# A nanobody against a Bacillaceae helix-turn-helix regulator

A tyrosine on a helix, just ahead of a short loop, is the landmark of this site on a helix-turn-helix transcriptional regulator from Bacillaceae. Nothing here is measured: structures and binding effects are all computed.

Target: MYILMQYRKNERLIKLRKEKGLTQKNLADALNMNQSMISCVETGKKEFGKENKVKVANYFGVTVEYLFYERYMNETA

Starting nanobody: QVQLVESGGGLVQPGGSLRLSCAASGSIFSINVMGWYRQAPGKQRELVAHITSSGSTVYADSVKGRFTISRDNAKNTVYLQMNSLKPEDTAVYYCNEWGPPPYYSGPGPYRGVDSWGQGTQVTVSS

The predicted pose of the binder on its target:
């Protein structure tokens, strides 16, 4: 109920991960996270907490807004 | 703003070893990722290994157990020890660095720019 923004794939996260040549396991290892959590976030089944959103965005060198919030507005336009 | 200088490439026989170095200078962030990609003729550039400023490592499956990435944060230098080299490892090896974006909110770019070295040739041939 509280995750209305997470009902679709996070295409920006998927694209950034693939641009760096990383598997989901590679990204999980780089961030000291669970691989199933990476998979669930990418497919829209779960959401990172606030601190983990910052950690992931900083890892890729992108803003939190770009990676987790702007994708619901005009990301494909 | 980050300049990367690679060294250590060369010609080596199969089974041999090389150690690549990459020194970073300029506006270096204390939180960054450094690593190596490689590109063989006619192929796309691929990840070899990277290491975060906290020491977390990632390796391509093709190099696991043979290559070791390490870094010296005081010197802003990353190293790639390449053992048991195979002809398939022949490529130009590029050092790469990226850090957090310059801005977290407000107008501006959503991402920083990756830095790349010029590349160093590694040739594994009998």
């Amino acid at each position: 109920m509280y995750i209305l923004m997470q009902y679709r794939k996070n295409e920006r996260l998927i694209k950034l991960r693939k641009e760096k040549g990383l598997t989901q396991k590679n990204l999980a290892d780089a961030l000291n996270m669970n691989q199933s959590m990476i998979s669930c976030v990418e497919t829209g089944k779960k959401e990172f907490g606030k601190e983990n959103k910052v950690k992931v965005a900083n890892y890729f060198g992108v803003t939190v807004e770009y990676l987790f919030y702007e994708r619901y507005m005009n990301e494909t336009a | 703003q980050v300049q990367l200088v690679e060294s250590g490439g060369g010609l080596v026989q199969p089974g041999g070893s090389l150690r690549l170095s990459c020194a970073a200078s300029g506006s270096i962030f204390s939180i960054n990722v450094m690593g190596w990609y490689r590109q063989a003729p006619g192929k796309q550039r691929e990840l070899v290994a990277h290491i975060t400023s906290s020491g977390s490592t990632v390796y391509a499956d093709s190099v696991k157990g043979r290559f070791t990435i390490s870094r010296d944060n005081a010197k802003n230098t990353v190293y790639l020890q390449m053992n048991s080299l195979k002809p398939e490892d022949t490529a130009v090896y590029y050092c790469n660095e990226w850090g957090p974006p310059p801005y977290y909110s407000g107008p501006g770019p959503y991402r920083g720019v990756d830095s790349w070295g010029q590349g160093t040739q590694v040739t594994v041939s009998s």

Numbering is sequential along each chain, with no antibody scheme. The landmark is target Y59, which lies against binder W98, while target K20 pairs with binder D114. Edits always refer to the binder, and each variant is built on and compared with the incumbent, the best design so far.

## CDR3 and the helical face

P101Y replaces a proline resting on target G61. Predicted binding remains comparable, so the incumbent stays. The tyrosine finds no lasting partner; binder H50 gains contact with target Y59, while binder R111 leaves target V62.

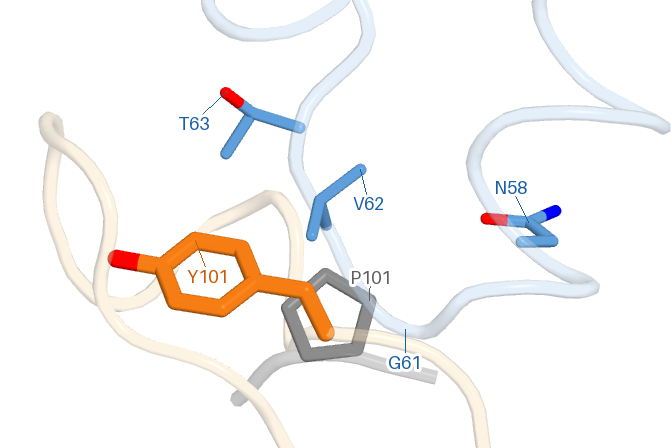
P101Y near target N58, G61, V62 and T63, with the old side chain gray, the new one orange and target residues blue. In every panel, a dashed line is a polar contact in that particular model; the text follows the consensus of the predictions, so the two can differ.

V33T, S56N and Y110K change residues that respectively meet target Y59, meet A30 and graze the G61–T63 loop. With these we expect tighter binding, and all three carry forward. N56 adds a hydrogen bond to the target A30 backbone, while T33 and K110 make only glancing contact. Binder T52 now meets target A30 and Y59, and binder N96 hydrogen-bonds to target K20. Better seating on the helices may explain the gain, though no edit is isolated.

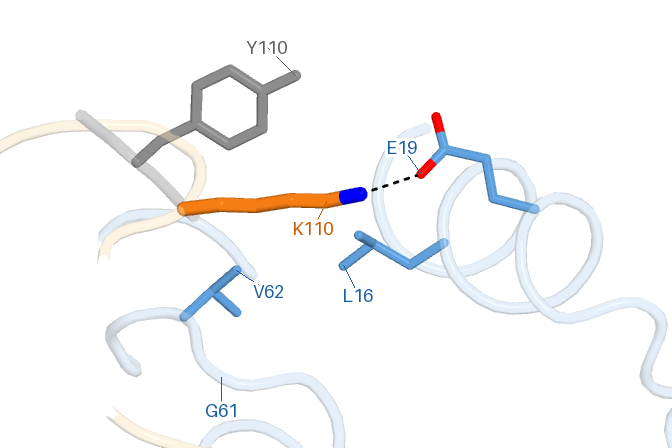
Y110K near target E19, G61 and V62, with the old binder laid onto the new pose.

T33F, G99L and Y104N alter two light contacts around target Y59 and a tyrosine lying on T63. The predicted outlook is strongly negative. No reliable pose emerges, possibly because phenylalanine and leucine crowd spots that held small residues.

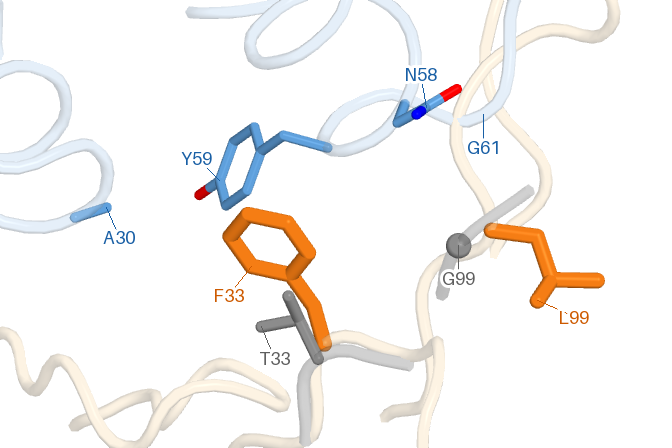
T33F and G99L near target A30, N58, Y59 and G61, with the variant laid onto the earlier pose.

## Around target K20 and A30

T57N, G108S and D114G replace residues that brush target D29, brush Y66 and form a salt bridge with K20. This variant is predicted to be far less able to bind. Its placement is uncertain; losing the lysine's charge partner is a plausible cause, but the other edits could contribute.

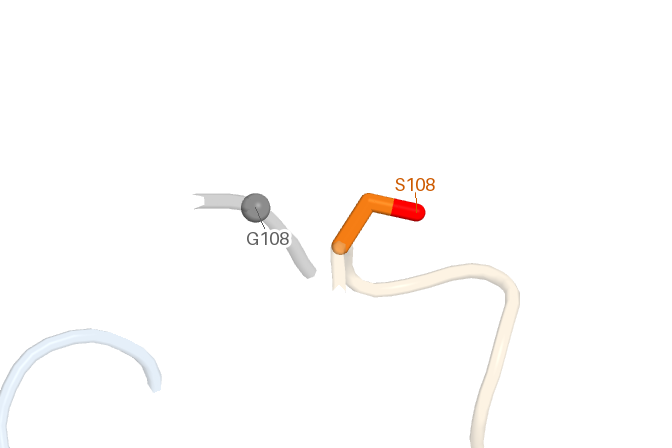
G108S, with no target residue close enough to be drawn.

T52D, N96I and Y104D change the contacts with target A30 and Y59, K20, and T63, respectively. Modelled binding deteriorates sharply, with no convincing pose. Aspartate may be costly to bury against alanine and an aromatic ring, and isoleucine's side chain cannot hydrogen-bond to lysine.

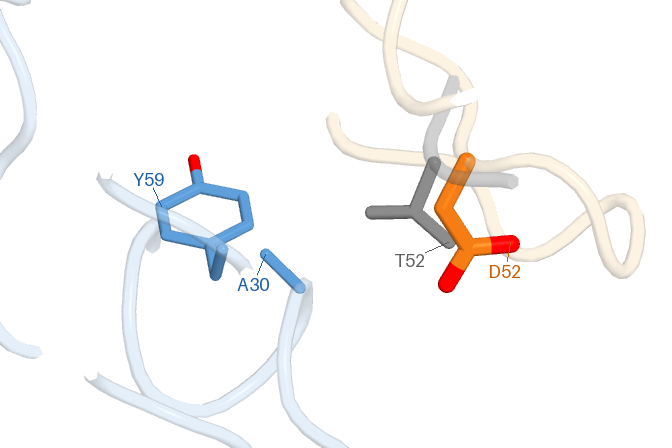
T52D near target A30 and Y59, with the variant laid onto the earlier pose.

## The CDR3 loop and its CDR2 neighbors

P101Y returns on the current incumbent, where the proline only skims target G61. This time we expect tighter binding, and the edit is kept. The tyrosine again has no stable partner, so contacts don't explain the gain. Its effect seems to depend on the surrounding sequence.

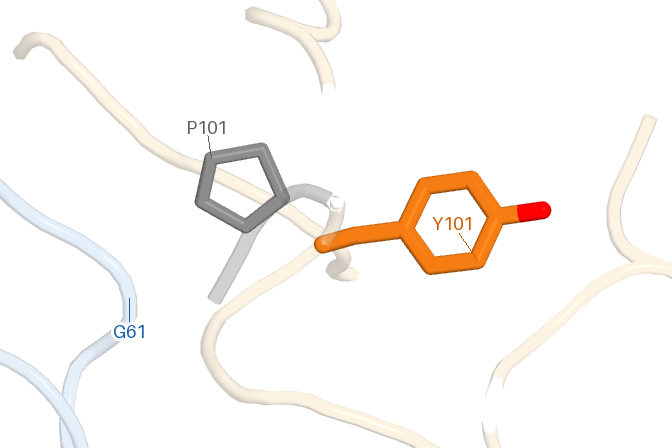
P101Y near target G61.

I31L, P102L and Y103G replace residues with no persistent target contact. The predicted outlook is positive, and all three join the incumbent. The new residues also stay clear of the target, but binder Y101 now reaches target T63 and binder R111 regains V62. A more flexible CDR3 may let those neighbors settle.

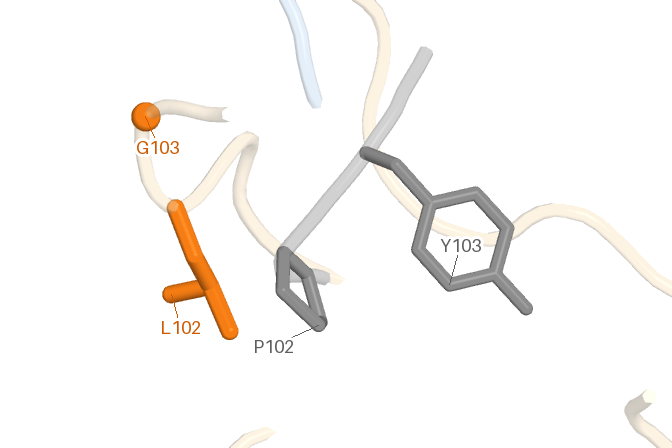
Y103G and P102L, with the old binder laid onto the new pose and no target residue near enough to draw.

S54D, N56T and Y101P change a noncontacting serine, the hydrogen bond donor to target A30 and the ring on T63. The variant is expected to be much less able to bind. D54 has no steady partner, T56 touches A30 without the bond, and P101 meets target G61 and V62. Binder T52 leaves A30. A new salt bridge from binder K110 to target E70 apparently cannot compensate.

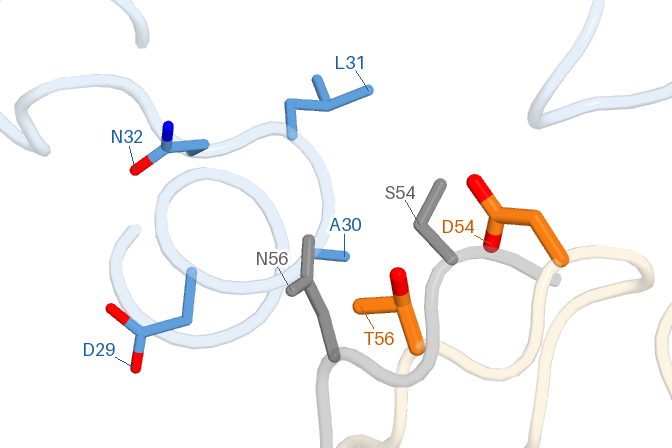
N56T and S54D near target D29, A30, L31 and N32.

Y59L, P100E and R111I replace the binder's own Y59, which grazes target N26, and residues against target N58 and V62. Predicted binding deteriorates markedly. L59 loses touch, E100 and I111 form backbone hydrogen bonds with target N58 and G61, and binder K110 leaves target T63. The new bonds may reflect a less favorable loop shape.

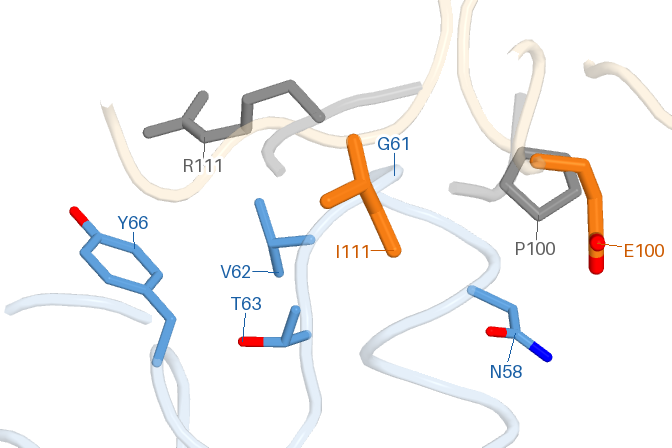
R111I and P100E near target N58, G61, V62 and T63.

N56I, Y59T and N96R alter the hydrogen bonds to target A30 and K20 and the light touch on N26. We expect steady binding, so the incumbent stands. I56 still meets A30, and T59 has no regular partner. R96 forms a salt bridge with target E19 but sits near the positive K20, so gains and costs may cancel.

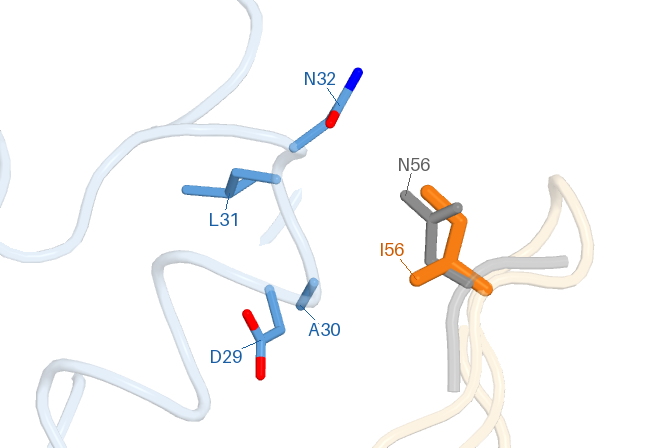
N56I near target D29, A30, L31 and N32.

## Target Y59 and the G61–T63 loop

G99E, R111L and G112F replace a glycine skimming target N58 and G61, the arginine on V62, and a glycine whose backbone bonds to G61. The predicted outlook is very poor. The complex has no dependable pose, perhaps because side chains at the glycine positions obstruct a close approach.

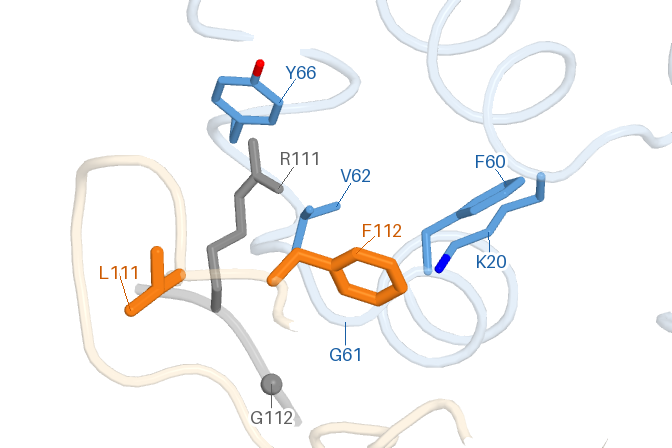
R111L and G112F near target K20, F60, G61 and V62.

R111L alone swaps out the arginine lying against target V62. This is predicted to leave the binder far less able to bind. The leucine meets target T63 and bonds to G61 through its backbone, while binder Y101 and K110 both lose T63. Earlier variants tolerated losing the V62 contact, so this wider rearrangement is the likelier cause.

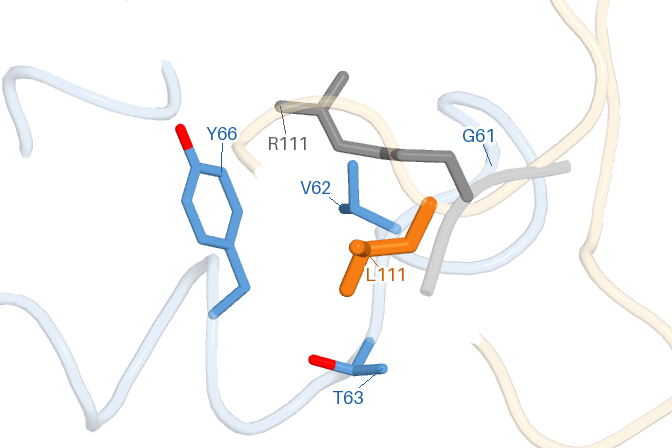
R111L near target G61, V62, T63 and Y66.

N56G, P100G and Y101W change the residues against target A30, N58 and T63. Computed binding deteriorates steeply. The pose shifts: G56 lets go, G100 and W101 engage N58, and binder L102 and Y104 reach target G61 and V64. Losing a CDR2 contact and a stiffening proline together may unseat the binder.

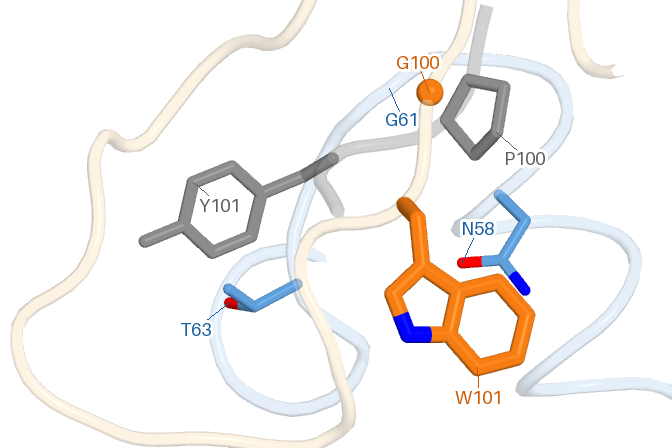
P100G and Y101W near target N58, G61 and T63.

W98M replaces the tryptophan that rests against target K20 and Y59 and hydrogen-bonds to the Y59 backbone. We expect much looser binding. No credible pose remains, probably because methionine offers neither the broad ring nor its NH donor.

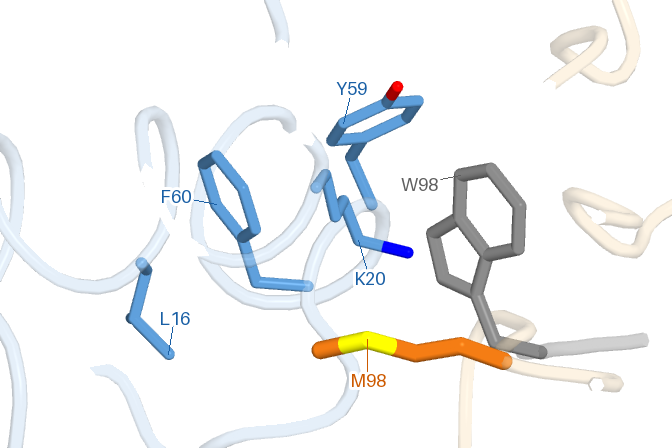
W98M near target L16, K20, Y59 and F60.

G112N replaces the glycine bonded backbone to backbone with target G61. The predicted outlook is strongly negative. The asparagine only brushes G61, the bond is gone, and binder K110 and R111 lose target T63 and V62. This close approach seems to leave little room for a side chain.

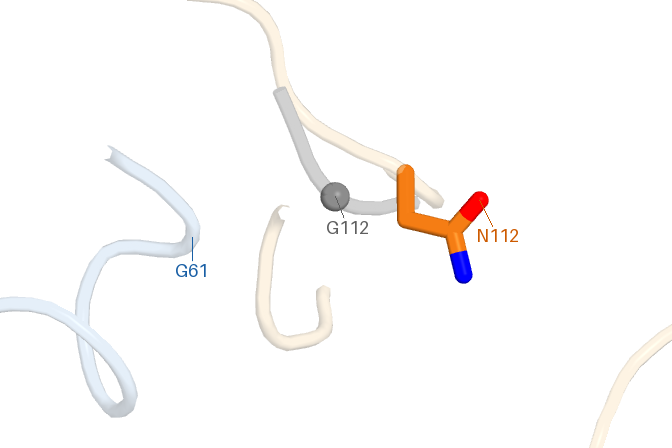
G112N near target G61.

G99Q, Y101Q and G112V change a light contact with target N58 and G61, the ring on T63 and the backbone bond to G61. The variant is predicted to be far less able to bind. Its pose is unresolved, consistent with crowding at position 112, although the other edits may share responsibility.

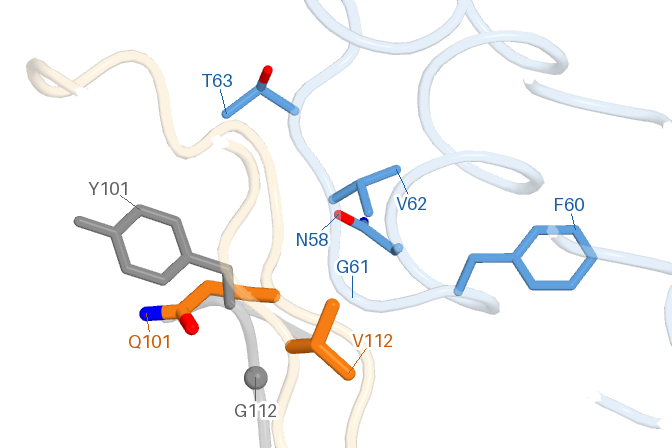
G112V and Y101Q near target N58, G61, V62 and T63.

## What this target wants

The best design carries I31L, V33T, S56N, P101Y, P102L, Y103G and Y110K. It is predicted to bind far better than the start, with a confidently modelled interface.

Final nanobody: QVQLVESGGGLVQPGGSLRLSCAASGSIFSLNTMGWYRQAPGKQRELVAHITSSGNTVYADSVKGRFTISRDNAKNTVYLQMNSLKPEDTAVYYCNEWGPYLGYSGPGPKRGVDSWGQGTQVTVSS

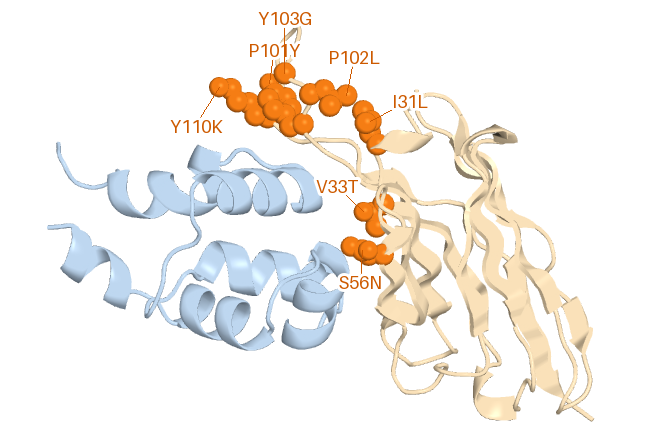
The final complex, with the target pale blue, the binder pale orange and side chains that differ from the start as orange spheres.

The predictions most clearly favor three binder residues, each tested alone: tryptophan at 98 against target K20 and Y59, arginine at 111 beside target V62, and glycine at 112 for the backbone bond to target G61. Tyrosine at 101 also helps, depending on its background.

With less direct evidence, they favor acidic D114 and hydrogen-bonding Y37 and N96 around target K20, and compact, uncharged T52 and N56 over target A30. Binder H50 hydrogen-bonds to target Y59, and V58 covers target N26 and A30, but neither is varied.

The predictions argue against shrinking W98, putting an aliphatic residue at 111 or adding a side chain at 112. Enlarging G99 and removing the charge at 114 also look risky, though both occur only alongside other edits.